# Antibody Fv variants against a DUF2789 domain-containing protein

The target is a DUF2789 domain-containing protein: MDTTPVDLSHLFEQLGLEGQPNAIAQFMATHKLTSQIHFIEAPFWTQAQKSFLTEALEADAQWTELIEQLDTQLRKP

The starting Fv, with heavy (HC) and light (LC) chains each numbered sequentially: VH: QVQLVQSGAEVKKPGASVKVSCKAFGYTSTSRAVHWVRQAPGQGLEWVGWILTSDGYTRYAQKFQGRVTMTRDTSISTAYMELSRLRSDDTAVYYCARLRFLGPDIRISWGQGTMVTVSS VL: DIQMTQSPSSVSASVGDRVTIACQASQYVDNVLNWYQQRPGKAPQLLIYAATNLQSGVPSRFSGSGSGTDFTLTINSLQPEDFATYYCQQRMYFPYTFGGGTKLEIK

Predicted starting complex, target first:
Amino acid sequence: MDTTPVDLSHLFEQLGLEGQPNAIAQFMATHKLTSQIHFIEAPFWTQAQKSFLTEALEADAQWTELIEQLDTQLRKP
Amino acid sequence: QVQLVQSGAEVKKPGASVKVSCKAFGYTSTSRAVHWVRQAPGQGLEWVGWILTSDGYTRYAQKFQGRVTMTRDTSISTAYMELSRLRSDDTAVYYCARLRFLGPDIRISWGQGTMVTVSS
Amino acid sequence: DIQMTQSPSSVSASVGDRVTIACQASQYVDNVLNWYQQRPGKAPQLLIYAATNLQSGVPSRFSGSGSGTDFTLTINSLQPEDFATYYCQQRMYFPYTFGGGTKLEIK
């Protein structure tokens, strides 16, 4: 586990996604979650992404806060 | 060091329910989930399920779906597993486990196990 | 569910031997595989995570290899404390299934 301070760019890079601000904004605009779907079950995650997100949620407070921020953004219209 | 202490051994009759607790003591990590794993006498390990402590989200192995409920009380650092409609083949030691990162390292803390015996 | 098949189910070996334990997943699990050691009457302990990474404090005589579906745990120069049961577990897909175990006994 990397102990370097993390941000959304780093989270996206860990997921194998482009971490530039405009890429993050585009991802958020095109990937939305309803209130009925848990974040880690979103249909747009690959299994590798689900595995990372699950492990990050259970172990690392820094990732957990960023994941919760992303979760909130993905639920905004 | 995080220590997980489980509730004591239980003897139950078929058809009953059992609720096993798992309380965390000592140095508290940012661990956000509890896994439950069981082991029947002389048998291998079997994953029962998992609960996220932050929001209570659960996933269960299919064979336990409908009979197992996992909950937590974050105010006392305790997770619970309840198994209903017990059968003799539910006789096993039930373990809780928590994953924790400490720097670049991964640690798993295990409870001591709770023997649940189901007999007529 | 992903089936995890371990072989052999048991092995007899002497101190100083090299022992190899195989684990095969029924589907691709990338490198998302752990190895555990369980001594009699004790809870399991993590040895290796992500197929190849030794947990801190695990002796260097233990090593893990493989990816995808085929994984191996190797113990070089077996020591008396290594007589235990070993389990693999995949964590890529729920449910996080274990292999059936490999019991390592002293010869």
């Amino acid at each position: 586990m990397d102990t370097t301070p993390v941000d959304l760019s780093h989270l996206f890079e860990q997921l194998g996604l482009e971490g530039q601000p405009n890429a993050i904004a585009q991802f958020m605009a095109t990937h939305k979650l309803t209130s009925q779907i848990h974040f880690i079950e979103a249909p747009f995650w690959t299994q590798a992404q689900k595995s990372f997100l699950t492990e990050a949620l259970e172990a690392d407070a820094q990732w957990t806060e960023l994941i919760e921020q992303l979760d909130t953004q993905l639920r905004k219209p | 060091q995080v220590q997980l202490v489980q509730s004591g051994a239980e003897v139950k009759k078929p058809g009953a329910s059992v609720k096993v607790s798992c309380k965390a003591f000592g140095y508290t990590s940012t661990s956000r989930a509890v896994h439950w794993v069981r082991q029947a006498p002389g048998q291998g390990l079997e994953w029962v399920g998992w609960i996220l402590t932050s929001d209570g989200y659960t996933r269960y192995a299919q064979k336990f779906q409908g009979r197992v409920t996992m909950t937590r009380d974050t105010s006392i650092s305790t997770a619970y597993m309840e198994l209903s409609r017990l059968r003799s083949d539910d006789t096993a030691v039930y373990y809780c486990a928590r994953l924790r990162f400490l720097g670049p390292d991964i640690r798993i803390s295990w409870g001591q196990g709770t023997m649940v015996t189901v007999s007529s | 569910d992903i089936q995890m098949t371990q072989s052999p189910s048991s092995v007899s070996a002497s101190v100083g031997d090299r022992v190899t334990i195989a684990c095969q997943a029924s589907q691709y699990v990338d490198n998302v595989l752990n190895w555990y050691q369980q001594r009699p009457g004790k809870a399991p302990q993590l040895l290796i995570y992500a197929a190849t990474n030794l947990q801190s404090g695990v002796p260097s005589r233990f090593s893990g290899s493989g990816s995808g579906t085929d994984f191996t745990l190797t113990i070089n120069s077996l020591q008396p404390e290594d007589f235990a049961t070993y389990y693999c577990q995949q964590r890529m897909y729920f449910p996080y299934t274990f292999g059936g175990g490999t019991k390592l006994e002293i010869k």

Every effect described here rests on a computed assessment of a predicted interface, so neither structures nor outcomes are measured.

## HC F101K

HC Phe101, in CDR-H3, lies against target Glu55 and Ala59. Replacing it with lysine is predicted to boost binding greatly over the starting design. The lysine forms a salt bridge with target Asp60, and its backbone hydrogen-bonds to that of Ala59. A positive charge probably suits this acidic patch better than an aromatic ring. The variant becomes the incumbent, the design to beat.

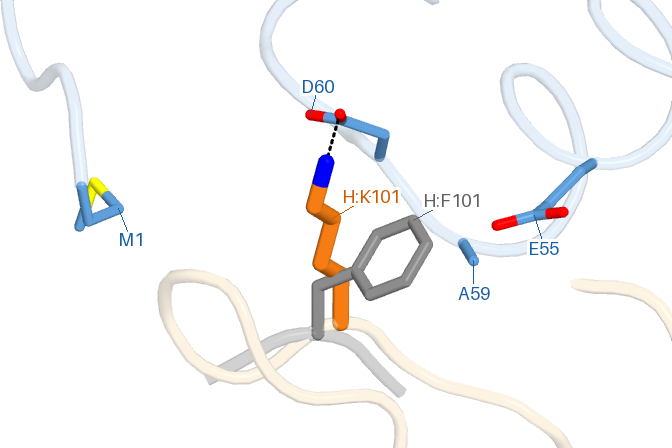
HC F101K, with the old side chain gray, the new one orange, and target residues including Glu55, Ala59 and Asp60 blue. Each close-up shows one of several predicted models, with close polar atoms joined by dashes; the discussion ignores those that don't recur across predictions.

## LC M92Q

In CDR-L3, LC Met92 touches target Gln47 and Ala48 and makes a backbone hydrogen bond to Gln47. Glutamine here is predicted to diminish binding. It keeps the Gln47 contacts and adds a hydrogen bond to target Ser51, but that apparently does not repay the lost nonpolar contact with Ala48. Methionine stays.

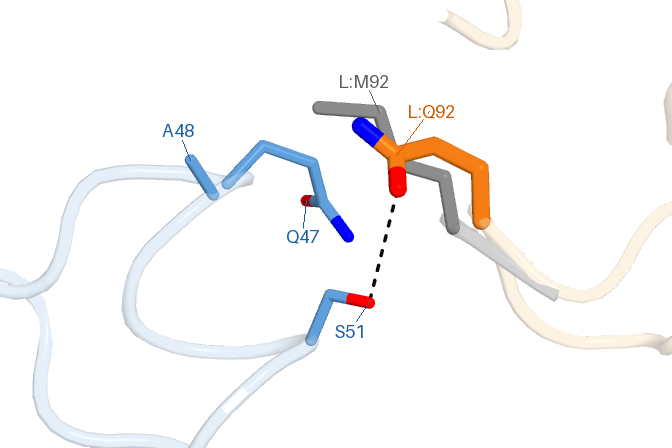
LC M92Q beside target Gln47, Ala48 and Ser51.

## LC Y96W

LC Tyr96, also in CDR-L3, only grazes target Thr54. The tryptophan variant is predicted to bind worse and is set aside. The larger ring does rest on Thr54, but LC Met92 loses contact with target Ala48, suggesting that the extra bulk shifts the loop.

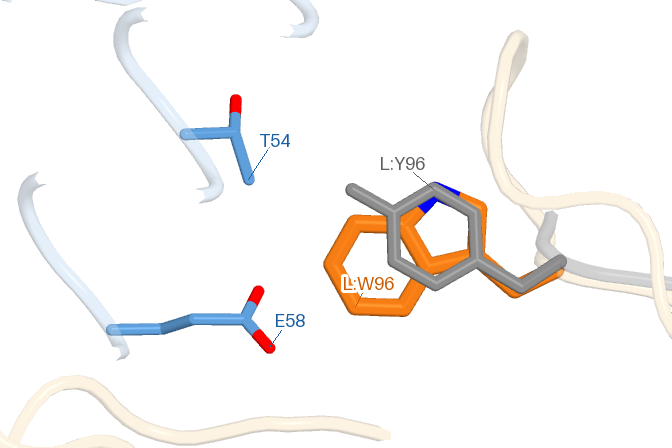
LC Y96W with target Thr54 and Glu58.

## HC A33G

HC Ala33, in CDR-H1, sits against target Glu58. Trimming it to glycine is predicted to be beneficial, and the substitution is carried forward. Glycine hardly reaches Glu58, but HC Trp50 now lies against that residue, and LC Arg91 gains a backbone hydrogen bond to target Ser51. Although HC Tyr57 parts from target Ile40, removing the methyl group may let the neighbors settle closer.

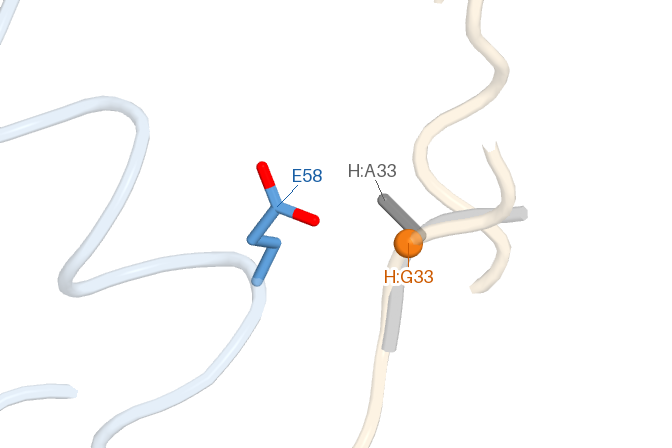
HC A33G next to target Glu58.

## HC H35Y

HC His35 of CDR-H1 both touches and hydrogen-bonds to target Glu58. Tyrosine in its place is predicted to be severely damaging. The ring still touches Glu58, but hydrogen bonds to it from this position and HC Trp50 disappear, while a backbone bond forms from HC Gly33. HC Arg32 also takes over the salt bridge to target Asp60 from HC Lys101. Tyrosine is probably too long for this polar network, and histidine is retained.

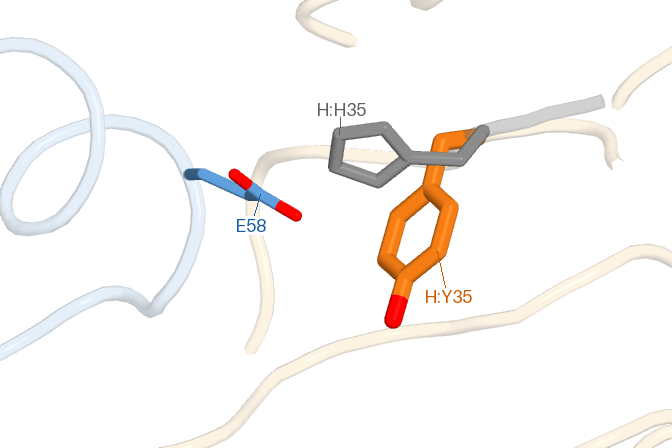
HC H35Y and target Glu58.

## HC R32I/LC R91N

HC Arg32, in CDR-H1, touches and hydrogen-bonds to target Glu58 and Thr64 and pairs with Glu68. LC Arg91, in CDR-L3, has a salt bridge to target Glu58 and a backbone bond to Ser51. Substituting isoleucine and asparagine, respectively, is predicted to diminish binding sharply, so both arginines stay. The modelled complex is too uncertain to read contacts from. Losing positive charge opposite the glutamates is a plausible cause, though neither substitution is isolated.

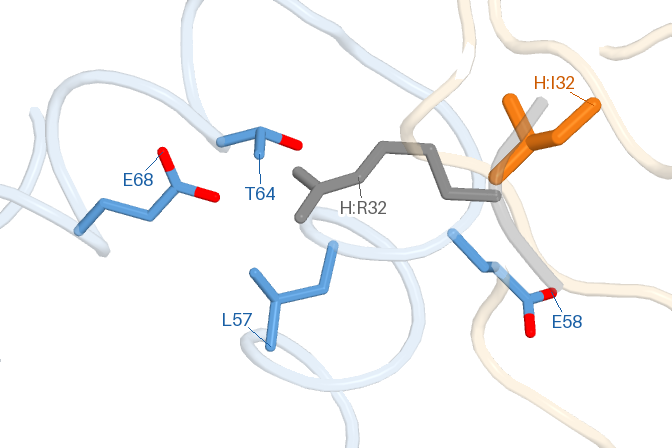
The HC R32I site with target Leu57, Glu58, Thr64 and Glu68.

## HC Y57A/LC Y93M

HC Tyr57, in CDR-H2, lies on target His38 and Glu41 and hydrogen-bonds to the latter, while LC Tyr93 of CDR-L3 meets target Gln47. With alanine and methionine in their places, the Fv is predicted to bind worse. Methionine still reaches Gln47, whereas alanine keeps only His38. The lost Glu41 contacts may explain the decline, but either substitution could contribute, and neither is kept.

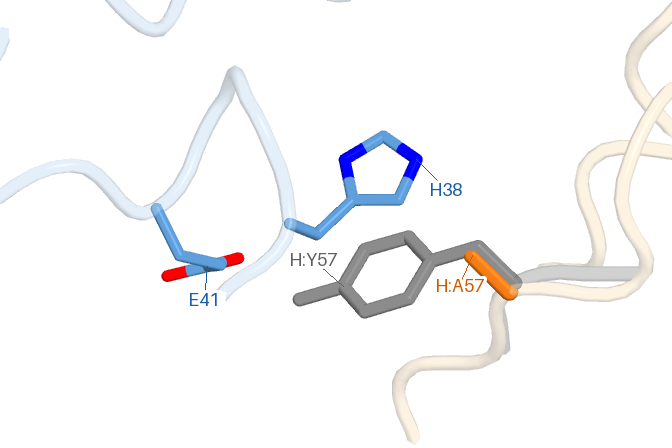
HC Y57A near target His38 and Glu41.

## LC F94L

LC Phe94, in CDR-L3, rests on target Thr54. A change to leucine is predicted to be deleterious. Leucine makes no consistent target contact, so hydrophobicity without the ring's reach seems insufficient. The incumbent stands.

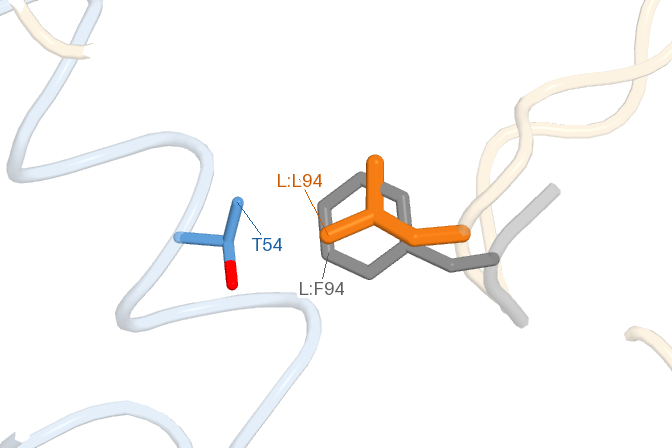
LC F94L opposite target Thr54.

## HC Y57H/LC M92Y

Histidine replaces HC Tyr57, which contacts target His38 and Glu41, and tyrosine replaces LC Met92, which contacts target Gln47 and Ala48. The pair is predicted to be advantageous, making this variant the incumbent.

HC His57 preserves the earlier contacts, including the Glu41 hydrogen bond, and adds target Ile40. LC Tyr92 keeps methionine's contacts, extends onto target Ser51 and hydrogen-bonds to the Ala48 backbone, although LC Arg91 loses its bond to Ser51. Broader packing may account for the gain, but neither substitution can be credited alone.

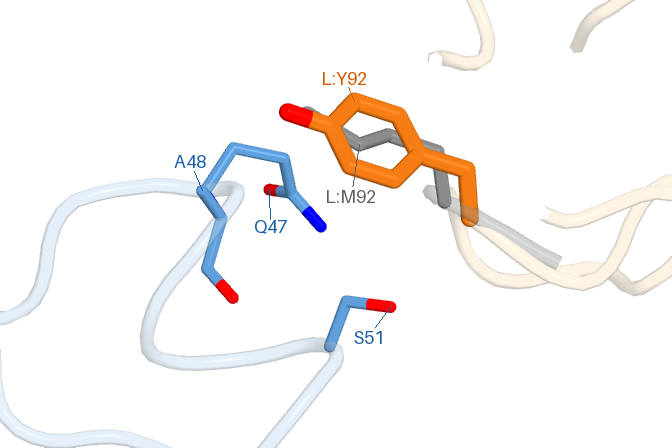
LC M92Y with target Gln47, Ala48 and Ser51.

## HC G33Y

HC Gly33 has only marginal contact with target Glu58. Introducing tyrosine is predicted to be highly deleterious, and no reliable binding arrangement emerges. Since glycine also outperforms alanine, the position probably has little room for a side chain. Glycine remains.

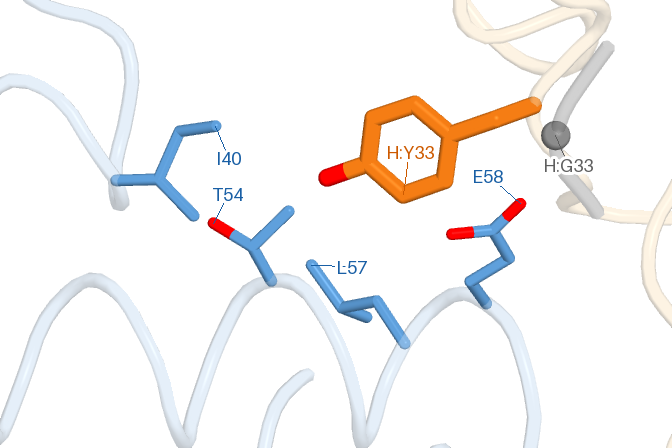
The HC G33Y site with target Ile40, Thr54, Leu57 and Glu58.

## HC H57Y/LC Y92D

HC His57, against target His38, Ile40 and Glu41, reverts to tyrosine, while LC Tyr92, across target Gln47, Ala48 and Ser51, becomes aspartate. This variant is predicted to bind worse and is dropped. HC Tyr57 reproduces histidine's contacts. LC Asp92 hydrogen-bonds to Gln47 and Ser51 but gives up the ring's packing, which makes it the likelier cause.

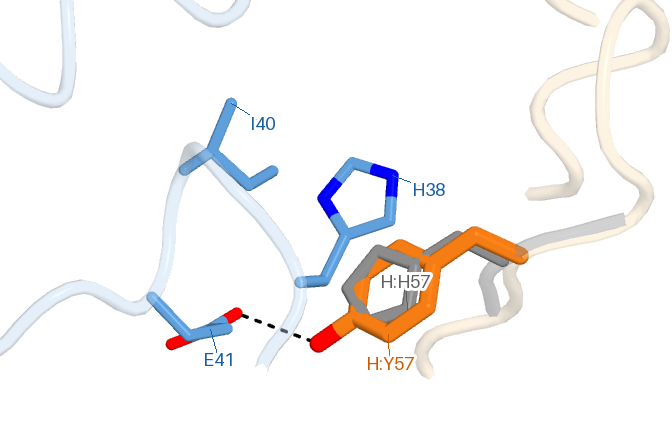
HC H57Y beside target His38, Ile40 and Glu41.

## LC Y93H

LC Tyr93 leans on target Gln47. Histidine here is predicted to be neutral. It makes the same contact, suggesting that either ring serves, and the incumbent keeps tyrosine.

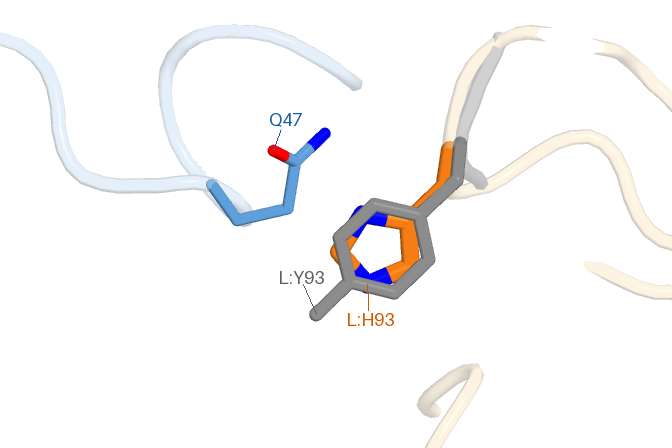
LC Y93H next to target Gln47.

## HC L52W

HC Leu52, in CDR-H2, nestles against target Leu57 and Glu58. Enlarging it to tryptophan is predicted to diminish binding greatly. The indole touches target Ile40, Thr54 and Leu57 but not Glu58. Meanwhile, HC Trp50 loses its Glu58 hydrogen bond, and HC Arg32 its packing against target Glu58 and Thr64. The bulk likely disturbs the fit around that glutamate, so leucine stays.

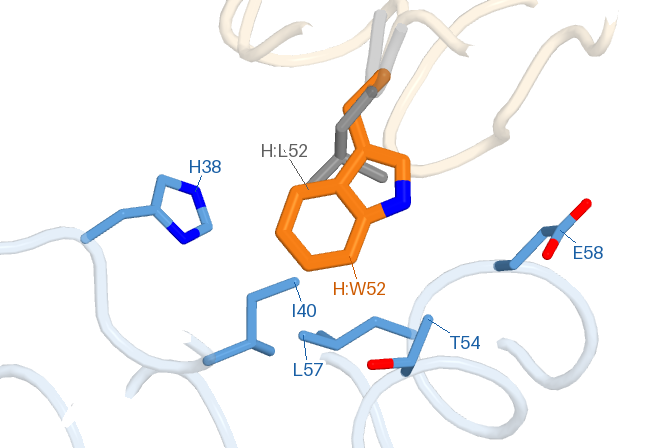
HC L52W among target His38, Ile40, Thr54, Leu57 and Glu58.

## HC R100Y/LC Y92D

HC Arg100 of CDR-H3 just brushes target Ala59, and LC Tyr92 covers target Gln47, Ala48 and Ser51. Changing them to tyrosine and aspartate is predicted to be damaging, and neither is adopted. HC Tyr100 remains peripheral, while LC Asp92 again offers hydrogen bonds without packing. That recurring loss points toward the aspartate, although removing a positive charge near an acidic target could also matter.

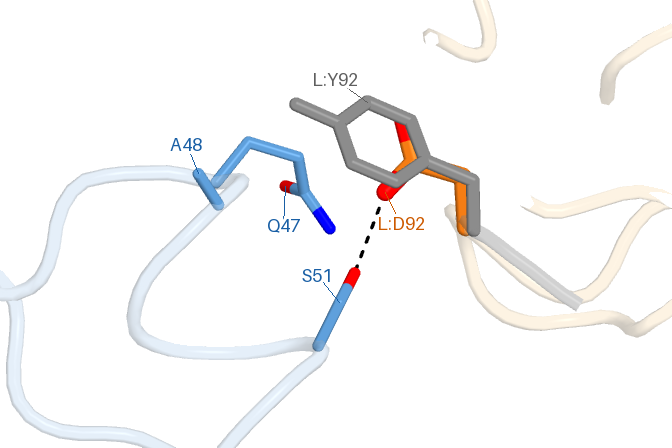
LC Y92D with target Gln47, Ala48 and Ser51.

## HC T30I

HC Thr30, in CDR-H1, touches target Ala61. Isoleucine is predicted to be tolerated, with essentially no change in binding. The Ala61 contact persists, so the threonine hydroxyl appears dispensable. The incumbent is unchanged.

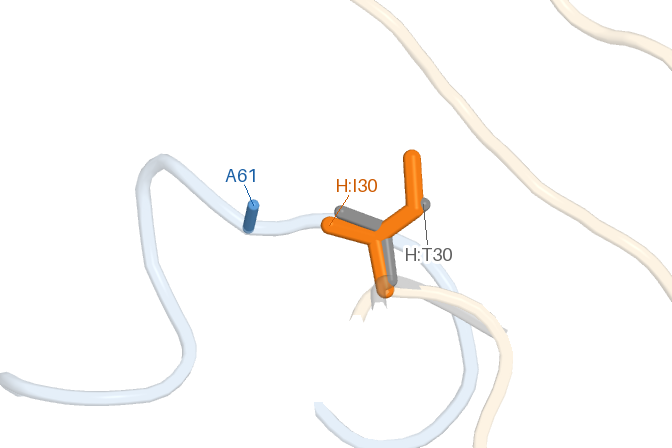
HC T30I near target Ala61.

## LC Y92T/F94V

LC Tyr92 spans target Gln47, Ala48 and Ser51, and LC Phe94 meets target Thr54. With threonine and valine instead, the variant is predicted to bind far worse. Threonine only skims Gln47 and Ser51, valine has no lasting contact, and HC Thr30 separates from target Ala61. Shortening both side chains probably removes much of the support from CDR-L3, so both rings are retained.

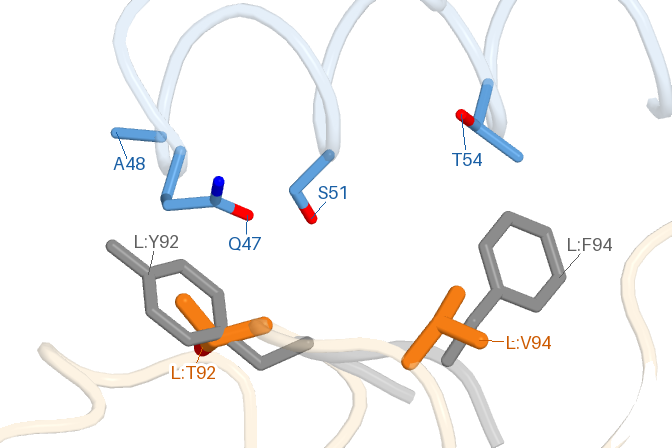
LC Y92T/F94V with target Gln47, Ala48, Ser51 and Thr54.

## HC L99Y/I106Y

In CDR-H3, HC Leu99 scarcely reaches target Glu58 and Ala59, and HC Ile106 grazes target Glu55. Tyrosine at both positions is predicted to leave binding about the same. HC Tyr99 stays marginal, while HC Tyr106 settles against Glu55, a contact that seems to add little. Neither is carried forward.

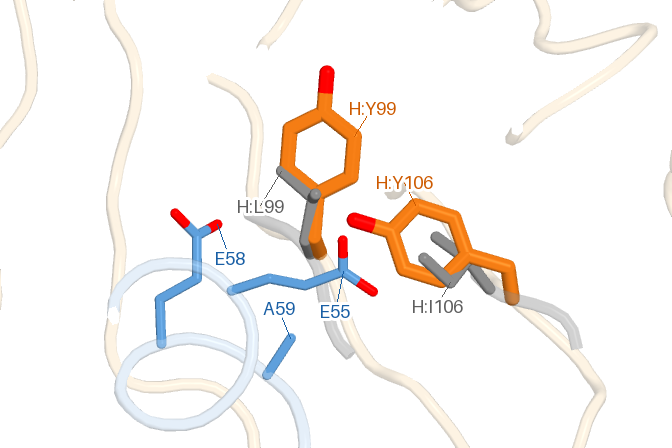
HC L99Y/I106Y beside target Glu55, Glu58 and Ala59.

## HC A33G/Y57H/F101K with LC M92Y

The best design overall combines these substitutions and is predicted to bind far better than the start, with a confidently modelled interface.

Its sequence: VH: QVQLVQSGAEVKKPGASVKVSCKAFGYTSTSRGVHWVRQAPGQGLEWVGWILTSDGHTRYAQKFQGRVTMTRDTSISTAYMELSRLRSDDTAVYYCARLRKLGPDIRISWGQGTMVTVSS VL: DIQMTQSPSSVSASVGDRVTIACQASQYVDNVLNWYQQRPGKAPQLLIYAATNLQSGVPSRFSGSGSGTDFTLTINSLQPEDFATYYCQQRYYFPYTFGGGTKLEIK

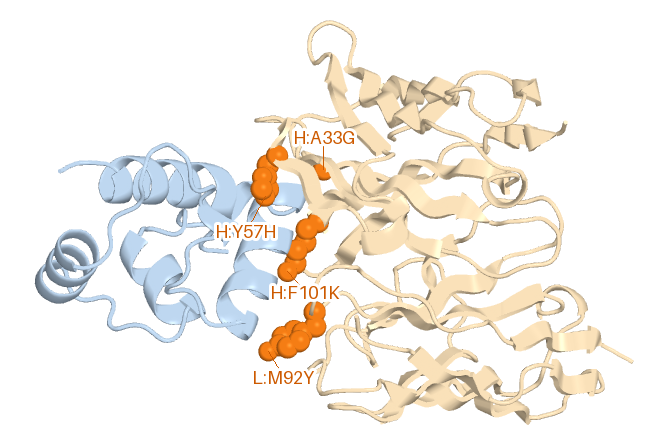
The whole final complex, with the target pale blue, the binder pale orange, and side chains that differ from the start as orange spheres.

## What this target wants from a binder

The predictions favor a close fit around target Glu58, with hydrogen bonds from HC His35 and Trp50, a salt bridge from LC Arg91 and a backbone bond from HC Arg32. Nearby, they prefer glycine at HC 33 and the moderate size of HC Leu52.

The surrounding acids are best met by positive side chains: HC Lys101 for target Asp60, HC Arg32 for target Glu68, and HC Arg59 for target Glu41. Only the lysine's benefit is isolated by a variant. HC His57 adds packing and a hydrogen bond at Glu41, and HC Asp55 hydrogen-bonds to target His38.

Along the helical stretch from target Gln47 to Thr54, the predictions favor aromatic rings: LC Tyr92, LC Phe94, and tyrosine or histidine at LC 93. HC positions 30, 99 and 106 appear more permissive.

They disfavor bulkier aromatics at HC 33, 35 and 52 or LC 96, the joint loss of HC Arg32 and LC Arg91, and smaller polar residues at LC 92 that sacrifice packing against target Ala48.